A methionine on one of the target's helices sits at the heart of this binding site, surrounded by binder side chains. The target is a pyrroline-5-carboxylate reductase catalytic N-terminal domain-containing protein from a Clostridiaceae bacterium.

Target sequence: MPHKIKAAFIGEGGLLPTVIGAVLDKEVLPKENVLVARTDEECCAAFGDRGVTLLPDEMNAVVKAEIVVVCADKRSELGTALAPVMGCTRGRIVIAICKKVDVAYVAERVVKGTEILAAPVEQAEDGSYHTVMEFSKDFLPFQVEPCRDILASFCVMDDFTS

Starting minibinder, 94 residues: NRKLREILEILREIEFDEDAREELERIREELKELKEEEDEENKKIIDRLIEFIEYLLEAFEMMKNFDEEEREAWMRVLKRLFREKAEPLLEMLR

The predicted pose of the binder on its target:
Amino acid sequence: MPHKIKAAFIGEGGLLPTVIGAVLDKEVLPKENVLVARTDEECCAAFGDRGVTLLPDEMNAVVKAEIVVVCADKRSELGTALAPVMGCTRGRIVIAICKKVDVAYVAERVVKGTEILAAPVEQAEDGSYHTVMEFSKDFLPFQVEPCRDILASFCVMDDFTS
Amino acid sequence: NRKLREILEILREIEFDEDAREELERIREELKELKEEEDEENKKIIDRLIEFIEYLLEAFEMMKNFDEEEREAWMRVLKRLFREKAEPLLEMLR
Repeated sequence: MPHKIKAAFIGEGGLLPTVIGAVLDKEVLPKENVLVARTDEECCAAFGDRGVTLLPDEMNAVVKAEIVVVCADKRSELGTALAPVMGCTRGRIVIAICKKVDVAYVAERVVKGTEILAAPVEQAEDGSYHTVMEFSKDFLPFQVEPCRDILASFCVMDDFTS
Repeated sequence: NRKLREILEILREIEFDEDAREELERIREELKELKEEEDEENKKIIDRLIEFIEYLLEAFEMMKNFDEEEREAWMRVLKRLFREKAEPLLEMLR
């Protein structure tokens, strides 16, 4: 059963369309609850025909979402992707998906009152993605399930690593 | 209003440099005062400008902890946001 929440998908690099595609393929959310900015020409071209909701820009997408999924290949690109929406995330969850990322990094780039799930991803030789999730302190159990299912759509979640 | 027109022109020509934060703080305070002389429609537009300025000021506060490369990247994003969000409002006040 798809979660009855809206998620905005922002960022850059090859990971973003992979995540969007997986979420749609596995029906983690209703397709109309997958929000994409028209300014993201690549994702609009890839997914515009699949029933996703297209909003004029990143800010418009984020303000309509309960969850903001931000992806980038590099941490510096993730930080820059947060800039246009840094003040729009209060009361929302940010899932940050990047090769190297933690809660502290994202917390300095979004307004207070934002819940953060940091998902540092590594790609194994077989092409599969792996992550160990880091949650900010204020997550409630019912918030965890949709976030975990979004991540699980495209990657293997390891319980922890050091 | 001559004072309002002057402040709006300063905002329109603002440079996104090291002094932008202080300049925006000054402009915000002047707009809060000057808007009270305006009709309801213009007051609403000025309130949206003030809200956007406050958004920029929060971004500048975050950037205090960034290295120079990231700060420059964010400044380019904020310049783009200004053109997309603030300039149309400024045009409506002409």

That methionine is target M86, and the binder faces it with helices 3 and 4. All structures and shifts in binding here are computed from predicted interfaces, not measured. Each step changes the working design, the best binder so far, and is compared with it. Changed positions always belong to the binder.

## Step 1: Position 44

Q: What does K to A at position 44, in helix 3, do?

A: Predicted binding is essentially unchanged. Neither lysine nor alanine keeps a contact with the target, which may be why losing the charge matters little. The working design keeps K44.

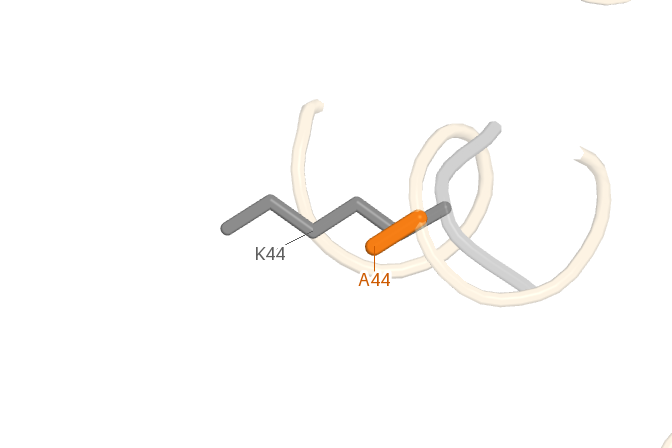
K to A at position 44, with no target residue near enough to draw; close-ups show old side chains in gray, new ones in orange and target residues in blue. Here and below, any dashes link polar atoms that lie close in one sampled model; the text goes by what most predictions agree on, which may be fewer bonds.

## Step 2: Position 74

Q: How does W to H at position 74, in helix 4, fare?

A: Predicted binding is greatly reduced. Binder W74 lies against target G79, A83, M86 and R109 and hydrogen-bonds to the G79 backbone. The variant cannot be placed reliably. Histidine can also donate a hydrogen bond, but is probably too small and polar to cover this patch.

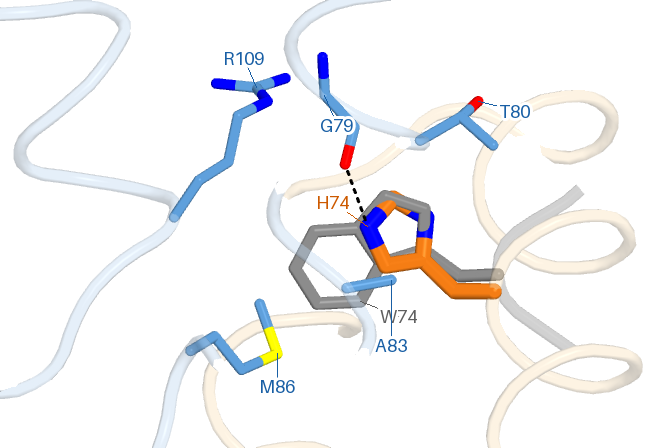
W to H at position 74, with target G79, A83, M86 and R109.

## Step 3: Positions 55, 58 and 77

Q: What follows from Y to I at position 55, E to R at position 58 and V to I at position 77?

A: The variant is predicted to bind far worse, and its placement is uncertain. Binder Y55 originally touches target M59, M86, G87 and C88 and hydrogen-bonds to the backbone of P84 and G87. Binder E58 meets target V111, while binder V77 rests on target A83 and P84. Any of these changes could be responsible.

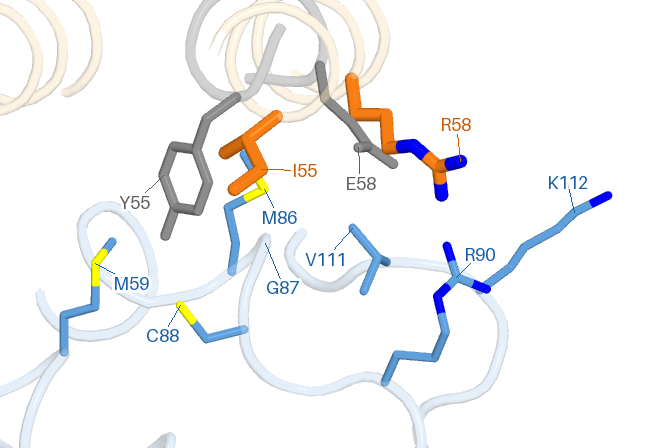
Y to I at position 55 and E to R at position 58, with target M59, M86, R90 and V111.

## Step 4: Position 59

Q: What about A to E at position 59, in helix 3?

A: This is predicted to be very harmful. Binder A59 sits against target M86, and no dependable binding arrangement emerges with glutamate. A longer, charged side chain probably fits poorly beside the nonpolar methionine.

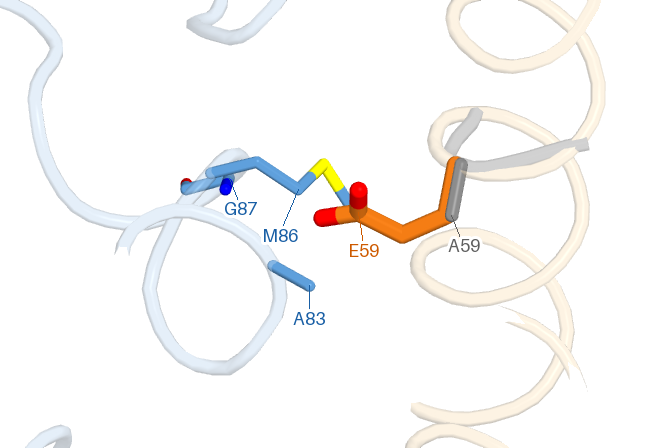
A to E at position 59, overlaid on the working design's pose, with target A83, M86 and G87.

## Step 5: Position 66

Q: What happens with F to H at position 66, in the loop between helices 3 and 4?

A: Predicted binding is sharply reduced. Binder F66 leans on target R109, whereas the variant has no clear position on the target. A phenyl ring may suit arginine's flat, positive end better than the more polar histidine does.

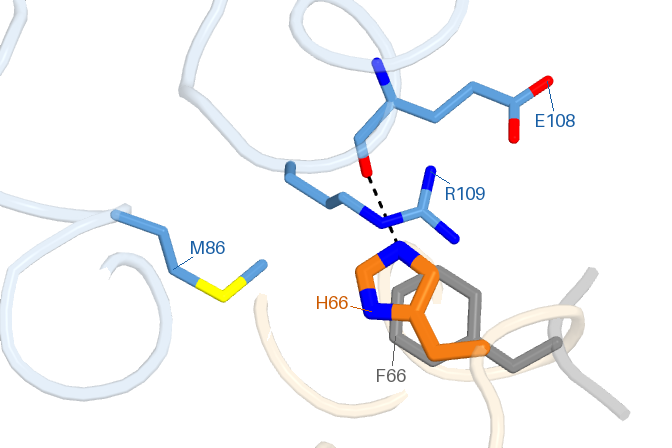
F to H at position 66, with target M86, E108 and R109.

## Step 6: Position 79

Q: How does K to E at position 79, in helix 4, fare?

A: Predicted binding is improved, and E79 joins the working design. Neither side chain touches the target consistently, so the contacts do not explain why this charge reversal helps.

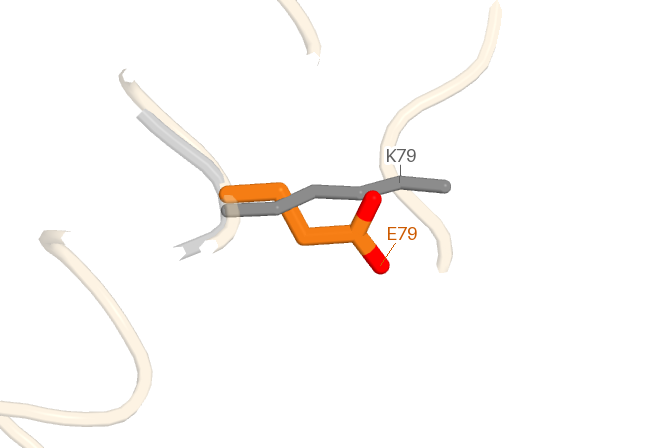
K to E at position 79, with no target residue near enough to draw.

## Step 7: Positions 58, 66 and 78

Q: What comes of E to I at position 58, F to D at position 66 and L to A at position 78?

A: Together they are predicted to be very harmful, leaving no trustworthy fit. In the working design, binder E58 now forms a salt bridge with target R90, which isoleucine cannot make. The changes also remove the ring beside target R109 and shorten a leucine that grazes target A83. Their effects cannot be separated.

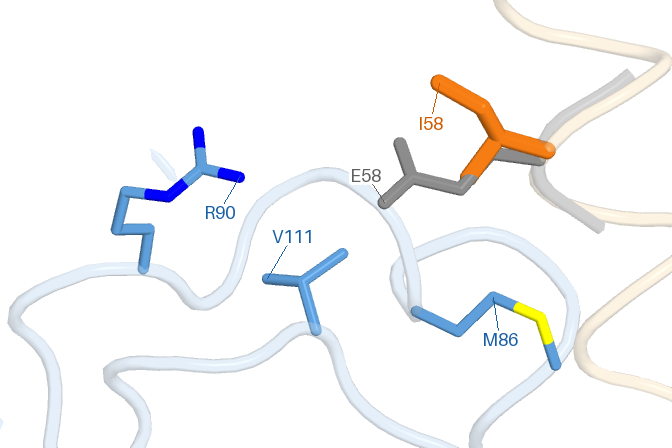
E to I at position 58, with target M86, R90 and V111.

## Step 8: Positions 18, 55 and 74

Q: What do E to P at position 18, Y to F at position 55 and W to Y at position 74 do?

A: Predicted binding is greatly reduced, and the new contacts are uncertain. Binder E18 lies in a loop with no lasting target contact, though proline could alter its shape. Position 55 loses its hydroxyl, and position 74 offers a smaller ring to target A83 and M86. This step alone cannot assign blame.

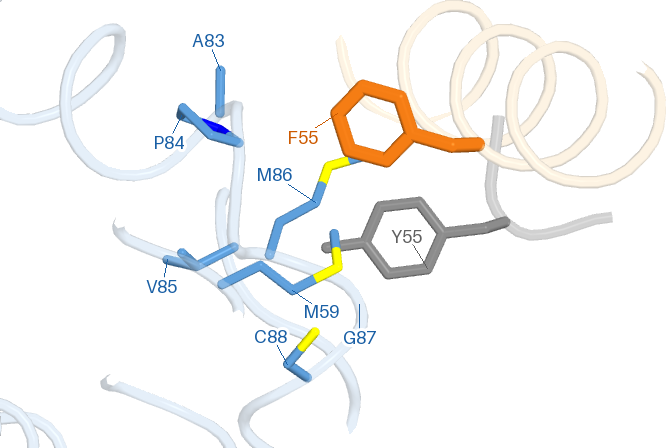
Y to F at position 55, with target M59, P84, M86 and G87.

## Step 9: Positions 66, 81 and 85

Q: What about F to E at position 66, L to M at position 81 and K to R at position 85?

A: This combination is predicted to bind much worse, with no settled placement. Beforehand, binder L81 touches target M59 and P84, and binder K85 pairs with target D57. Both replacements keep similar chemistry, so losing the ring against target R109 is a plausible but unproven cause.

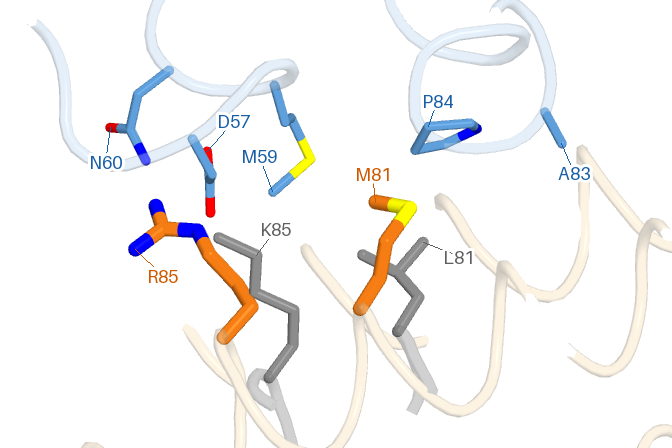
K to R at position 85 and L to M at position 81, with target D57, M59 and P84.

## Step 10: Position 66

Q: What does F to H at position 66 do now that the binder carries E79?

A: Predicted binding is again greatly reduced. This time the contacts can be read: binder H66 still touches target R109 and adds a hydrogen bond to the target E108 backbone, while binder W74 loses its packing against target G79. The new bond apparently does not make up for what phenylalanine provides.

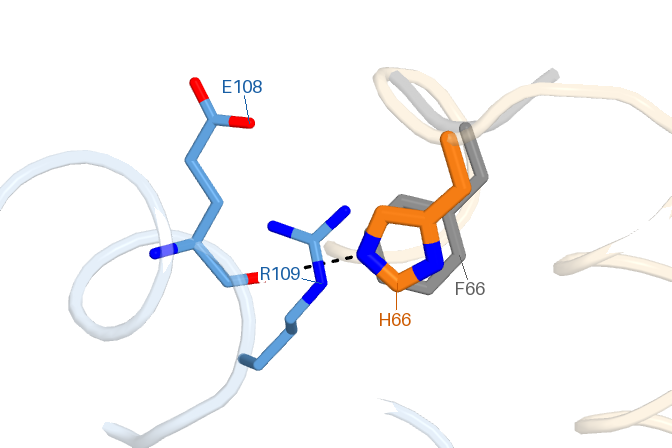
F to H at position 66, with target E108 and R109.

## Step 11: Positions 55, 58 and 77

Q: How do Y to V at position 55, E to N at position 58 and V to S at position 77 fare?

A: They are predicted to be very harmful, and the binder's position becomes unclear. The set removes the ring beside target M59 and M86, the charge facing target R90 and a nonpolar group on target A83 and P84. Each loss may contribute.

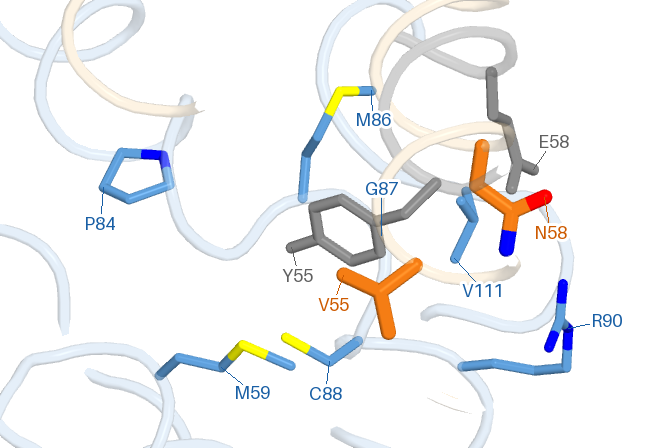
Y to V at position 55 and E to N at position 58, with target M59, M86, R90 and V111.

## Step 12: Position 70

Q: What follows from E to Q at position 70, in helix 4?

A: The variant is predicted to bind far worse. Binder E70 forms a salt bridge with target R109, and no reliable complex appears with glutamine. Since glutamine is similar in size but neutral, the negative charge is probably what matters.

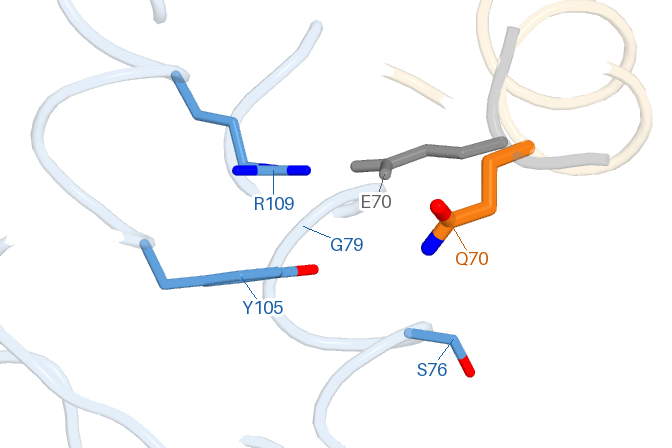
E to Q at position 70, overlaid on the working design's pose, with target Y105 and R109.

## Step 13: Positions 62, 77 and 78

Q: What happens with M to E at position 62, V to T at position 77 and L to F at position 78?

A: Predicted binding is severely reduced, with no credible arrangement. Binder M62 nestles among target M86, R109, V110 and V111, where glutamate may pay a price for burying its charge despite the nearby arginine. Added polarity at position 77 and bulk at position 78, both near target A83, could also hurt.

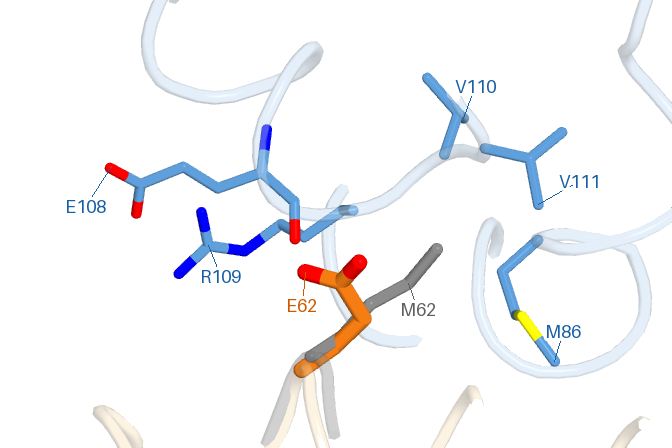
M to E at position 62, overlaid on the working design's pose, with target M86, R109, V110 and V111.

## Step 14: Position 14

Q: What does I to L at position 14, in a loop, do?

A: It is predicted to be harmless, but brings no clear gain. Neither of these similar side chains holds a target contact, although binder L81 loses its packing against target P84. The working design keeps I14.

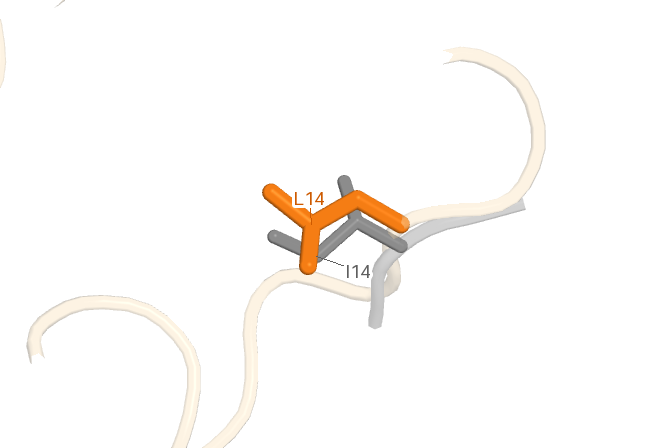
I to L at position 14, with no target residue near enough to draw.

## Step 15: Positions 55, 66 and 81

Q: What comes of Y to S at position 55, F to E at position 66 and L to M at position 81?

A: The result is predicted to bind much worse and cannot be positioned with confidence. The rings against target M86 and R109 give way to smaller, polar groups, probably costing packing. The change beside target M59 and P84 at position 81 cannot be judged separately.

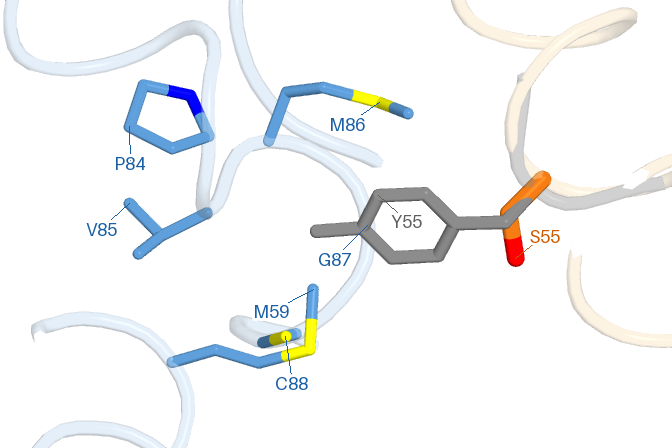
Y to S at position 55, overlaid on the working design's pose, with target M59, M86, G87 and C88.

## Step 16: Positions 66, 70 and 73

Q: What about F to M at position 66, E to F at position 70 and A to K at position 73?

A: This set is predicted to be very harmful, leaving the interface unresolved. Target R109 loses both the ring at position 66 and its salt-bridge partner. Binder A73 only brushes target T80, and lysine there might add unwelcome positive charge near that arginine.

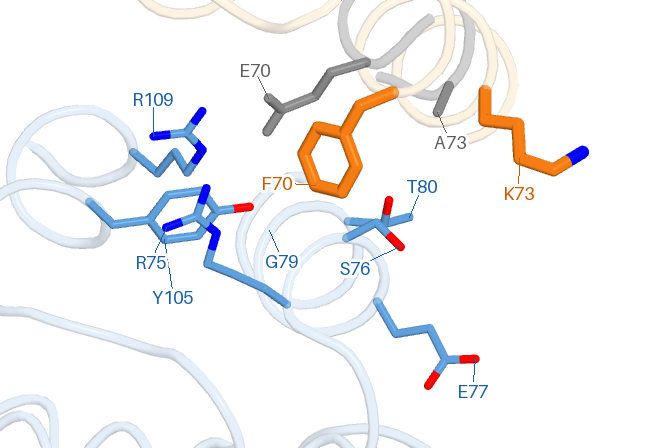
E to F at position 70 and A to K at position 73, overlaid on the working design's pose, with target T80, Y105 and R109.

## Step 17: Positions 66, 70 and 81

Q: How do F to M at position 66, E to Q at position 70 and L to M at position 81 fare?

A: Predicted binding is greatly reduced, and no dependable fit is found. Both methionines remain nonpolar, but glutamine cannot form the salt bridge to target R109. Step 12 suggests that this loss could be enough by itself.

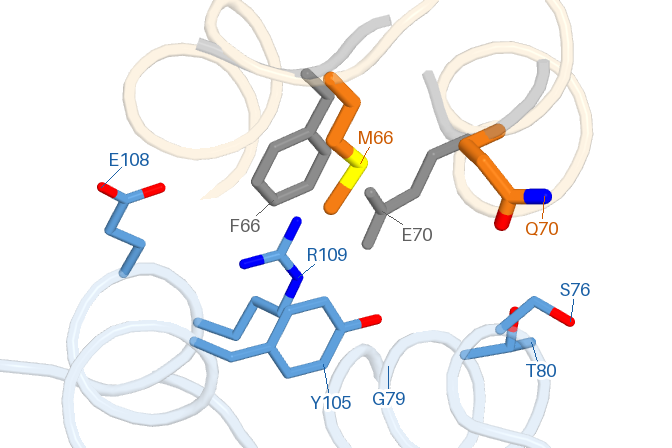
E to Q at position 70 and F to M at position 66, with target Y105, E108 and R109.

## Step 18: Positions 46, 55 and 84

Q: What follows from I to A at position 46, Y to F at position 55 and E to R at position 84?

A: The variant is predicted to bind better, and all three changes enter the working design. Binder E84 puts negative charge near target D57, whereas R84 forms salt bridges with target D57 and E58 and lies against T39 and D57. Binder F55 gives up tyrosine's hydrogen bonds but keeps its packing partners and adds target P84 and V85. Binder W74 also gains contact with target T80, while position 46, in helix 3, has no steady contact before or after. Turning repulsion into attraction is a plausible explanation, but none of these changes is tested alone.

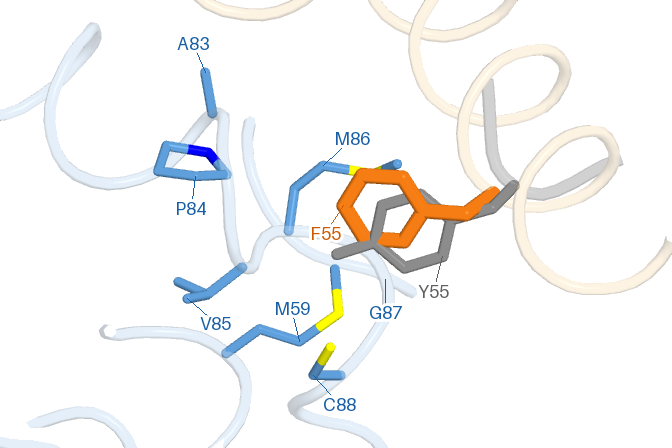
Y to F at position 55, with target M59, P84, V85, M86, G87 and C88.

## What this target wants

The best design overall combines K to E at position 79 with I to A at position 46, Y to F at position 55 and E to R at position 84. It is predicted to bind better than the start, with a confidently modelled interface.

Final sequence: NRKLREILEILREIEFDEDAREELERIREELKELKEEEDEENKKIADRLIEFIEFLLEAFEMMKNFDEEEREAWMRVLERLFRRKAEPLLEMLR

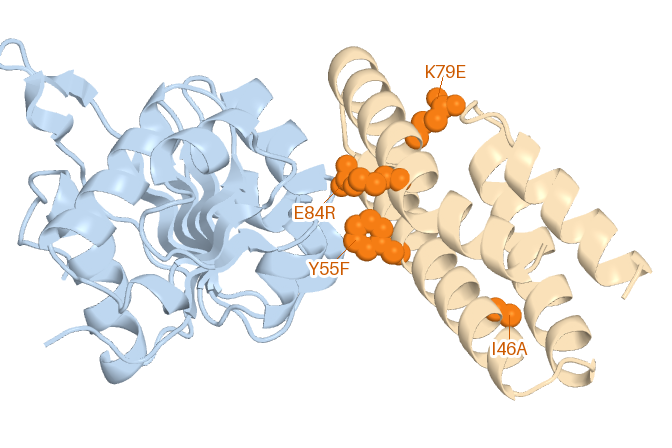
The final complex, with the target in pale blue, the binder in pale orange and side chains that differ from the start as orange spheres.

The predictions favor a nonpolar surround for target M86: an aromatic ring at binder position 55, a small alanine at 59, methionine at 62 and tryptophan at 74. Binder V77 and L81 extend this surface over target P84. At target R109, they favor phenylalanine at binder position 66 and a negative charge at 70. Around the edge, the favored design pairs opposite charges, with binder E58 facing target R90 and binder R84 and K85 facing target D57.

Single changes give the clearest evidence at positions 59, 66, 70 and 74; the other interface preferences rest on contacts and combined changes. For predicted binding, avoid a bulky charged residue at 59, histidine at 66 or 74, and loss of the charge at 70, and be wary of stripping the ring from 55 or putting a charge at 62.